# Substitutions in a minibinder against holo-[acyl-carrier-protein] synthase

The target was holo-[acyl-carrier-protein] synthase from *Thermodesulfovibrio yellowstonii*.

Target sequence: MIEGVGVDIVAVERIKKIYEKCGEKFLNKVFTEGEISYSFSHANPFPHLAARFAVKEAVIKALKKQKGLTLKNIEVRNNSDGSPEVKIPGFNKKIFISISHEKNYAVAFVVIT

Starting binder sequence: NILEDARDTVIYTLEFVKHKRHSGYWKEMFENFFDDVEEAIMDVFGSEDLVDRARDLMENGDSADGLIELLESLIEEIEAR

In silico complex, binder last:
């Protein structure tokens, strides 16, 4: 049974502009150290940061009114085969995600069962 | 670094509310950050009136415009300190 779905699209330039204004404080508020490290291991980190942000927003939409849920608590990790997954501390339902990004935009789709 | 934390909280909340401005999800976006913004307002200004204004704009606003203006003014006030 599908219990929720969410989708979000994020402009890469929006993430870049926030980073330029707020620096690492923005990053540390929204992203885990693992997400930051993964993104900055690429020549251009901003599409990857935008993708992680899109996942977090899509999860929030899919879960509706979930108390105590922060953007940082919704962690995107990559499996050894490169596929992304979501980890939320203490959350026991299955979360399936799909991510696509290009130079200007990132999109994330989330299904919760 | 209370001032810097408050400034950053309001800045990125503003940018995310703007992102959803025309989609109709701006209330939900702000609601996700409301407790953080409340803390920022109380830490810097100690003003329950500003918190009440933000809550009213979130709950009763017809558009994101009033909330955006409030958040922009908060950033200016924090940066002036």
């Amino acid at each position: 049974m599908i219990e929720g779905v969410g989708v979000d699209i994020v402009a890469v330039e929006r993430i870049k502009k926030i980073y330029e204004k707020c620096g690492e404080k923005f990053l540390n508020k929204v992203f885990t150290e693992g997400e930051i490290s993964y993104s900055f291991s690429h020549a251009n980190p901003f599409p990857h940061l935008a993708a992680r942000f899109a996942v977090k927003e899509a999860v929030i939409k899919a879960l509706k009114k979930q108390k105590g849920l922060t953007l940082k608590n919704i962690e995107v990790r990559n499996n050894s085969d490169g596929s992304p997954e979501v980890k939320i501390p203490g959350f026991n339902k299955k979360i399936f995600i799909s991510i696509s990004h290009e130079k200007n935009y990132a999109v994330a789709f989330v299904v919760i069962t | 670094n209370i001032l810097e934390d408050a400034r950053d909280t309001v800045i990125y909340t503003l940018e995310f509310v703007k992102h959803k401005r025309h989609s109709g999800y701006w209330k939900e976006m702000f609601e996700n950050f409301f407790d953080d913004v409340e803390e920022a307002i109380m830490d810097v200004f100690g003003s329950e009136d500003l918190v009440d204004r933000a809550r009213d704009l979130m709950e009763n606003g017809d558009s994101a415009d009033g909330l955006i203006e409030l958040l922009e003014s908060l950033i200016e006030e924090i940066e002036a300190r």

All structures and changes in binding were predicted computationally, and none was measured in the laboratory.

## 1. p.Tyr12Phe

Binder Tyr12, in helix 1, lay against target Phe26 and Lys29. Relative to the starting design, the first incumbent, the predicted outcome for p.Tyr12Phe was neutral, and the substitution was not kept. Phe12 touched the same residues, suggesting that the hydroxyl contributed little.

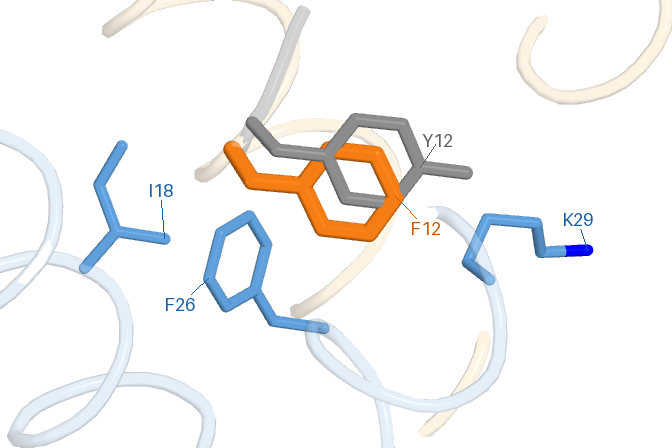
The p.Tyr12Phe site, with the old side chain in gray, the new one in orange, and target Ile18, Phe26 and Lys29 in blue. Here and below, any dashes link polar atoms that lie close in one sampled model; the description keeps to bonds found in a majority of the models.

## 2. p.Tyr12Glu/p.His19Leu/p.Asn32Tyr

In binder helix 1, Tyr12 contacted target Phe26 and Lys29, while His19 rested on target Arg14 and hydrogen-bonded to the backbone of target Ile9. Asn32, in helix 2, grazed target Ile60. Replacing all three hurt predicted binding, and the incumbent stood. The mutant could not be placed reliably on the target, so no contacts explained the loss. Putting a charge in place of the ring at position 12 was a plausible cause, but was not tested alone.

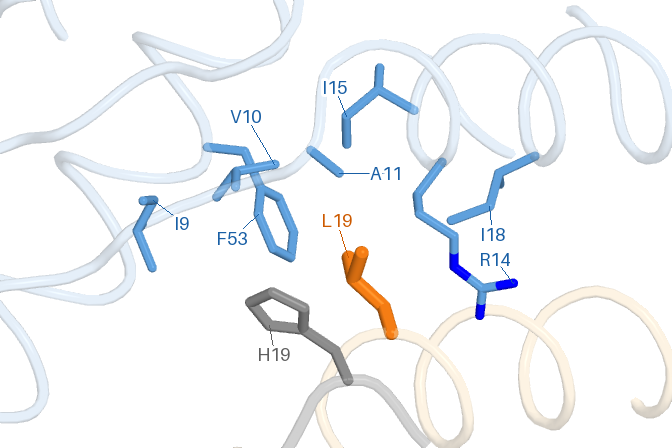
The p.His19Leu site, with target residues including Ile9, Val10, Arg14 and Phe53.

## 3. p.Glu15Arg

Binder Glu15, in helix 1, formed salt bridges with target Arg14 and Lys21, made a backbone hydrogen bond to Arg14 and touched target Ile18. Computed affinity following p.Glu15Arg turned out lower, and the mutant was discarded. Its binding geometry was uncertain, but the charge reversal probably replaced two attractions with repulsion.

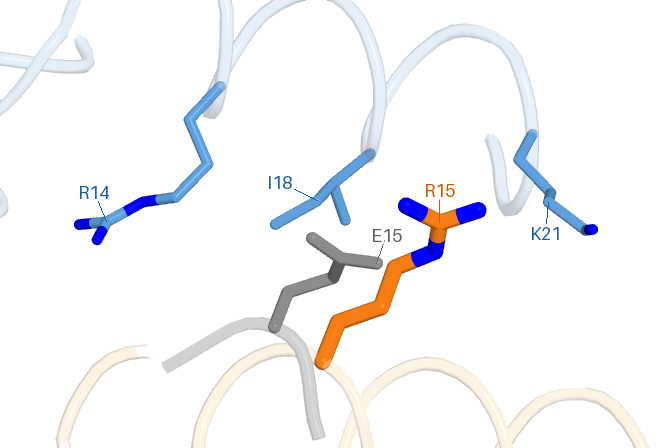
The p.Glu15Arg site, with target Arg14, Ile18 and Lys21.

## 4. p.Asn1His

Asn1, at the binder's amino terminus, had no lasting contact with the target. With p.Asn1His, the complex was expected to be about as stable as before, and the incumbent was retained. His1 likewise found no partner, which probably explained the result, although binder Tyr12 gained contact with target Cys22.

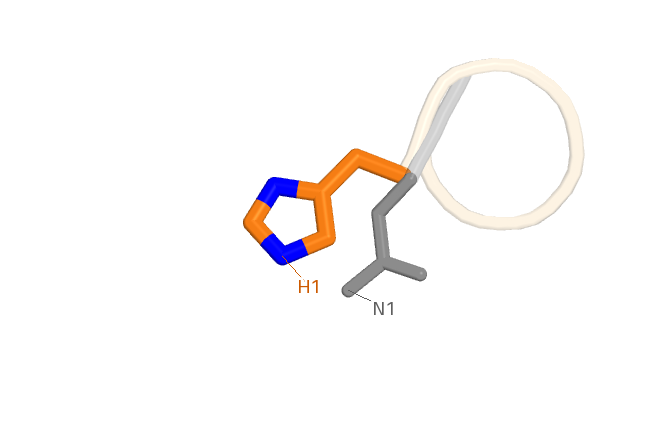
The p.Asn1His site, with the old binder overlaid on the new pose and no target residue near enough to draw.

## 5. p.Ile11Leu

Binder Ile11, in helix 1, leaned on target Cys22. For the p.Ile11Leu mutant, modelled binding remained essentially unchanged, and Ile11 stayed. Leu11 reached target Lys21 as well as Cys22, and binder Glu31 met target Lys65. Exchanging similarly sized aliphatic side chains apparently added little despite these contacts.

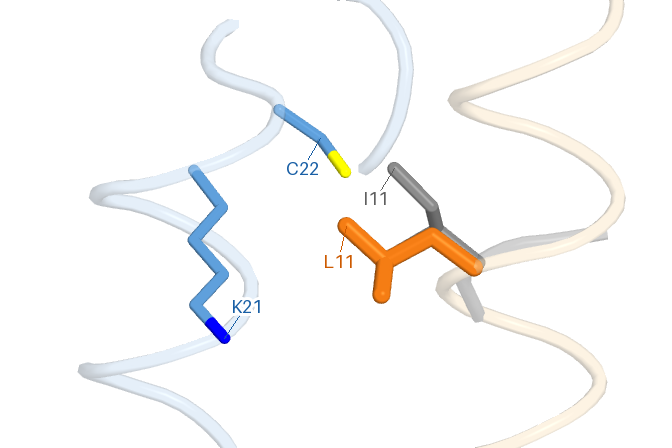
The p.Ile11Leu site, with target Lys21 and Cys22.

## 6. p.His19Val

Binder His19 hydrogen-bonded to the target backbone at Ile9 and lay against target Arg14. With p.His19Val, predicted binding held steady, and the substitution was not adopted. Val19 still touched Arg14, but the bond to Ile9 disappeared, as did the backbone bond from binder Glu15 to Arg14. Binder Tyr12 and Met29 gained contact with target Cys22 and Phe53, respectively. The lost bonds may have been worth little, or been offset by this packing.

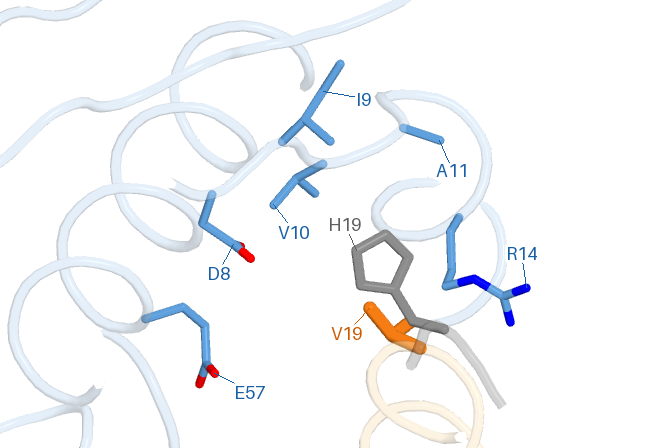
The p.His19Val site, with target residues including Asp8, Ile9, Arg14 and Glu57.

## 7. p.Ile11Tyr

This substitution put an aromatic ring in place of binder Ile11, whose only partner was target Cys22. Against the incumbent, the predicted outcome was a gain in binding, and p.Ile11Tyr was carried forward. Tyr11 lay against target Lys21 and Cys22. Leucine had reached the same pair without benefit, so the broader ring probably covered this stretch of target helix more effectively.

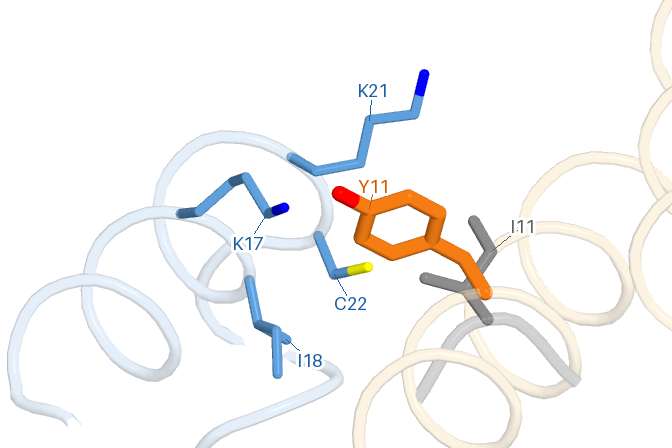
The p.Ile11Tyr site, with target Lys17, Ile18, Lys21 and Cys22.

## 8. p.Tyr12Phe

In the new incumbent, binder Tyr12 touched target Cys22, Phe26 and Lys29. Evaluated in this background, p.Tyr12Phe neither helped nor hurt predicted binding and was set aside. Phe12 preserved these contacts, again suggesting that the ring mattered more than its hydroxyl.

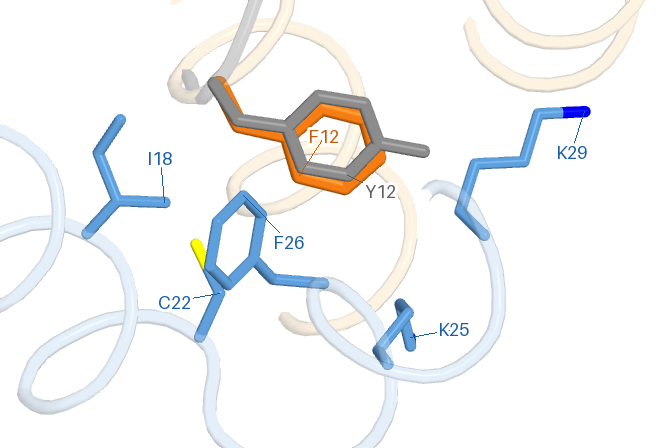
The p.Tyr12Phe site, with target Ile18, Cys22, Lys25, Phe26 and Lys29.

## 9. p.Arg7Tyr/p.Asp8Lys/p.Lys18Glu

All three positions lay in binder helix 1. Arg7 pressed against the similarly charged target Lys21, binder Asp8 touched target Cys22, and Lys18 had no consistent target partner. Computed affinity following the triple substitution turned out much higher, and the mutant became the incumbent.

Tyr7 only brushed target Lys21, while Lys8 lay along target Cys22 and Lys25. Binder His19 gained a hydrogen bond to target Asp8, and binder Asp5 lost its salt bridge with target Lys25. Relief of repulsion at Lys21 may have helped, and Glu18 may have suited the basic target surface from a distance. However, Lys8 added positive charge beside Lys25, and no substitution could be credited individually.

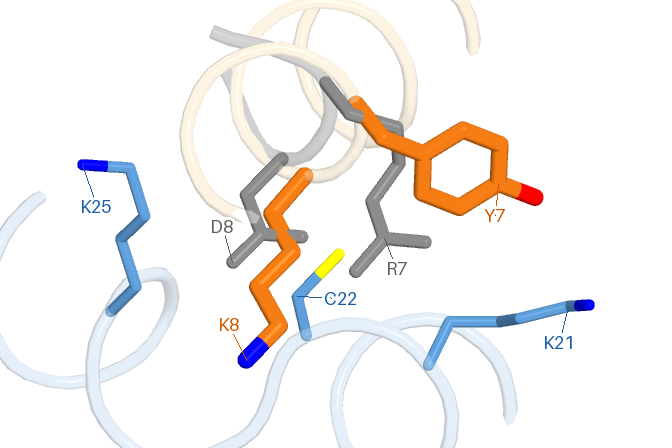
The p.Arg7Tyr/p.Asp8Lys sites, with target Lys21, Cys22 and Lys25.

## 10. p.His22Arg

His22, in a binder loop, made no persistent contact with the target. After p.His22Arg, the complex was predicted to be about equally stable, and the incumbent remained. Arg22 did not engage the target either, so its charge probably mattered little.

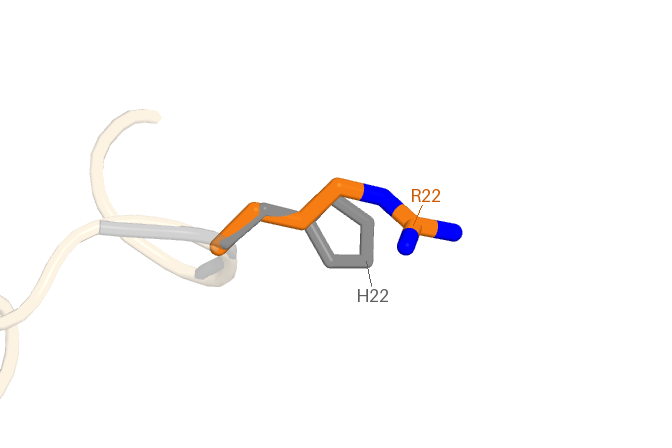
The p.His22Arg site, with no target residue near enough to draw.

## 11. p.Tyr11Gly

In the incumbent, binder Tyr11 covered target Ile18, Lys21 and Cys22. For the p.Tyr11Gly mutant, modelled binding deteriorated sharply, and Tyr11 was retained. Gly11 had no stable target contact, and binder His19 lost both its hydrogen bond to target Asp8 and its contact with target Val10. Removing the ring probably eliminated an important packing surface, and glycine may also have loosened the helix.

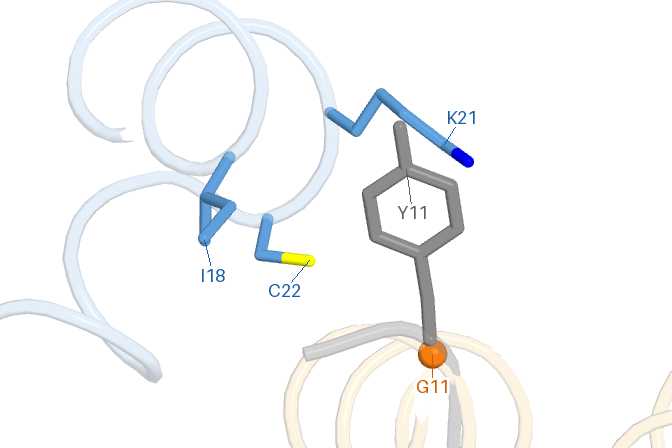
The p.Tyr11Gly site, with target Ile18, Lys21 and Cys22.

## 12. p.Lys20Ser

Binder Lys20, in helix 1, formed salt bridges with target Asp8 and Glu57 and rested on the latter, but also lay near the positive target Lys61. With p.Lys20Ser, predicted binding improved, and the mutant became the incumbent.

Ser20 hydrogen-bonded to target Glu57. Binder His19 and Met29 gained contact with target Phe53 and Leu71, respectively, and binder Asn32 made a backbone hydrogen bond to target Lys29. A small, neutral residue probably eased repulsion and allowed a closer fit at this patch of mixed charge, outweighing the lost salt bridges.

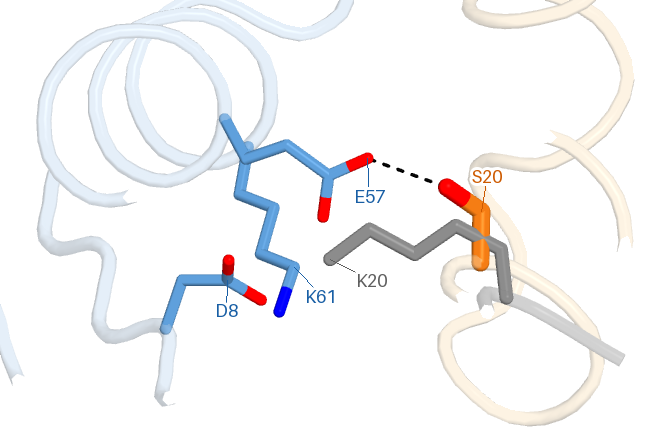
The p.Lys20Ser site, with target Asp8, Glu57 and Lys61.

## 13. p.Asp5Glu

Binder Asp5, early in helix 1, scarcely reached target Lys25. The computed outcome for p.Asp5Glu was a tie with the incumbent, which was kept. The longer Glu5 formed a salt bridge with Lys25, and binder Glu28 met target Lys65. The bridge may have barely repaid the cost of ordering and desolvating two flexible side chains.

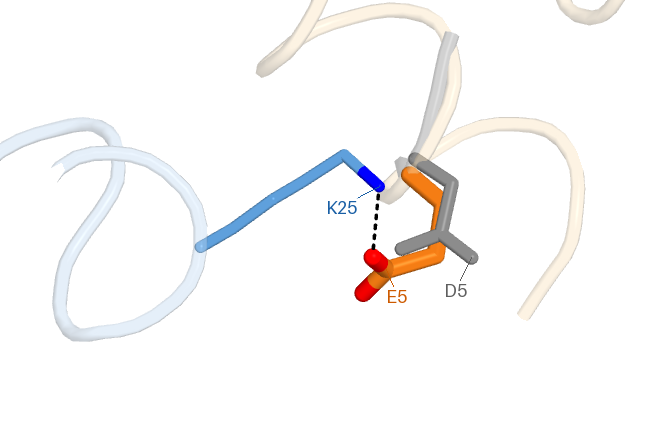
The p.Asp5Glu site, with target Lys25.

## 14. p.Lys8Ile/p.Tyr11Glu/p.Met29Val

Binder Lys8 contacted target Cys22 and Lys25, and Tyr11 covered target Ile18, Lys21 and Cys22. Met29, in binder helix 2, reached target Phe53, Glu57 and Leu71. Evaluated together, the substitutions severely hurt predicted binding, and none was kept.

Ile8 retained the partners of Lys8. Glu11 formed a salt bridge with target Lys21 and touched Cys22 but not Ile18, while Val29 merely grazed target Glu57. Binder Asn32 lost its packing against target Leu71, and binder Glu28 gained contact with target Lys65. Reduced nonpolar packing at positions 11 and 29 was the likely cause, although their contributions could not be separated.

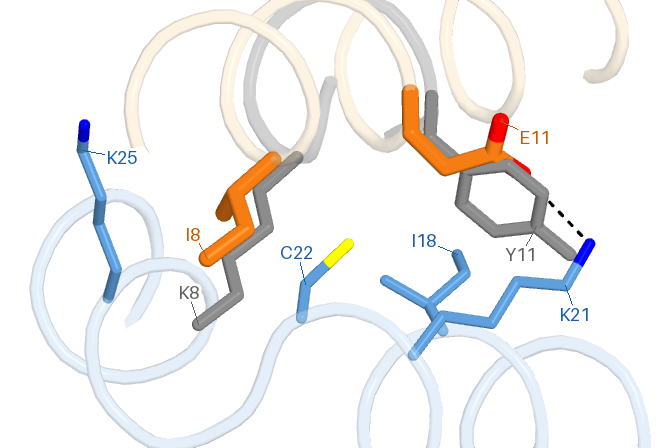
The p.Lys8Ile/p.Tyr11Glu sites, with target Ile18, Lys21, Cys22 and Lys25.

## 15. p.Tyr12Leu

Binder Tyr12 sat among target Cys22, Lys25, Phe26 and Lys29. Predicted affinity following p.Tyr12Leu was lower, and the incumbent stood. Leu12 kept all of these partners except Lys25. Binder Tyr11 and His19 lost contact with target Ile18 and Val10, respectively. Binder Asn32 lost a hydrogen bond to the target backbone at Leu71, while binder Tyr25 gained one at Lys61. Since phenylalanine had been tolerated, this site probably favored a flat ring over a branched side chain.

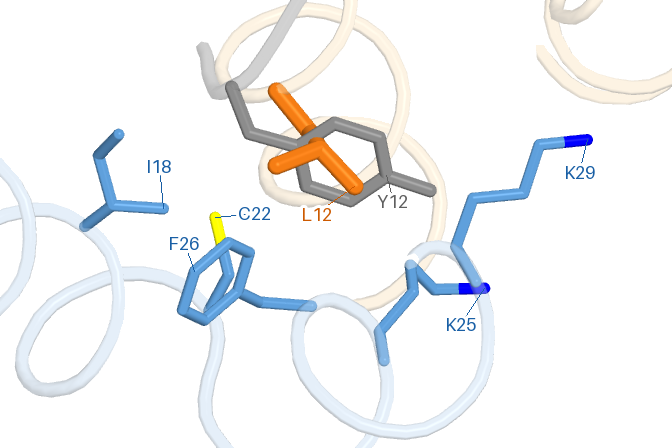
The p.Tyr12Leu site, with target Ile18, Cys22, Lys25, Phe26 and Lys29.

## 16. p.Phe16Ile

Binder Phe16, in helix 1, occupied a hydrophobic patch formed by target Ile18, Phe26, Val30 and Phe53. Once the binder acquired p.Phe16Ile, the complex was expected to be more stable, and the substitution was adopted. Ile16 touched only target Phe53, while binder Phe33 gained contact with target Val30. The sparser contacts at position 16 did not explain the gain, although a smaller hydrophobic residue may have let the helices settle more comfortably.

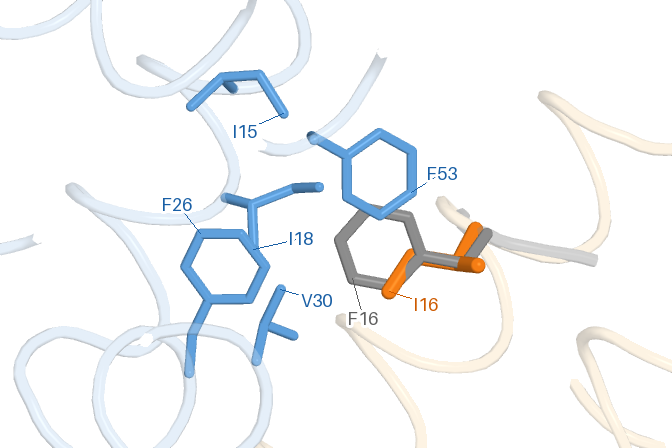
The p.Phe16Ile site, with target Ile15, Ile18, Phe26, Val30 and Phe53.

## Final design and target preferences

Mutant 16 was the best design overall, with a confidently modelled interface and far better predicted binding than the start. It carried p.Arg7Tyr/p.Asp8Lys/p.Ile11Tyr/p.Phe16Ile/p.Lys18Glu/p.Lys20Ser.

Final binder sequence: NILEDAYKTVYYTLEIVEHSRHSGYWKEMFENFFDDVEEAIMDVFGSEDLVDRARDLMENGDSADGLIELLESLIEEIEAR

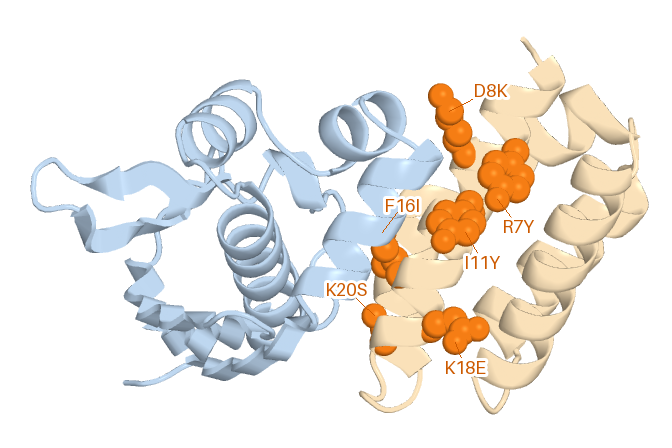
The final complex, with the target in pale blue, the binder in pale orange and side chains that differ from the start as orange spheres.

The predictions favored aromatic rings at binder positions 11 and 12, against target Lys21, Cys22, Lys25, Phe26 and Lys29, and an acidic residue at 15, facing target Arg14. They preferred isoleucine to phenylalanine at 16, beside target Phe53, and a small, neutral hydrogen-bond donor at 20, beside target Glu57. Binder Tyr7, Lys8 and Glu18 were supported only as a group. Binder His19 ultimately hydrogen-bonded to target Asp8 and Glu57, although valine had been tolerated there earlier.

In binder helix 2, hydrophobic Met29 and Phe33 together covered target Val30, Phe53 and Leu71, Asn32 supplied hydrogen bonds, and Asp36 paired with target Lys29. None of these positions was varied alone.

The predictions disfavored glycine at binder position 11, leucine at 12, arginine at 15, and the combinations that put glutamate at 11 or 12. Substitutions away from the interface and an added salt bridge at position 5 brought no predicted benefit.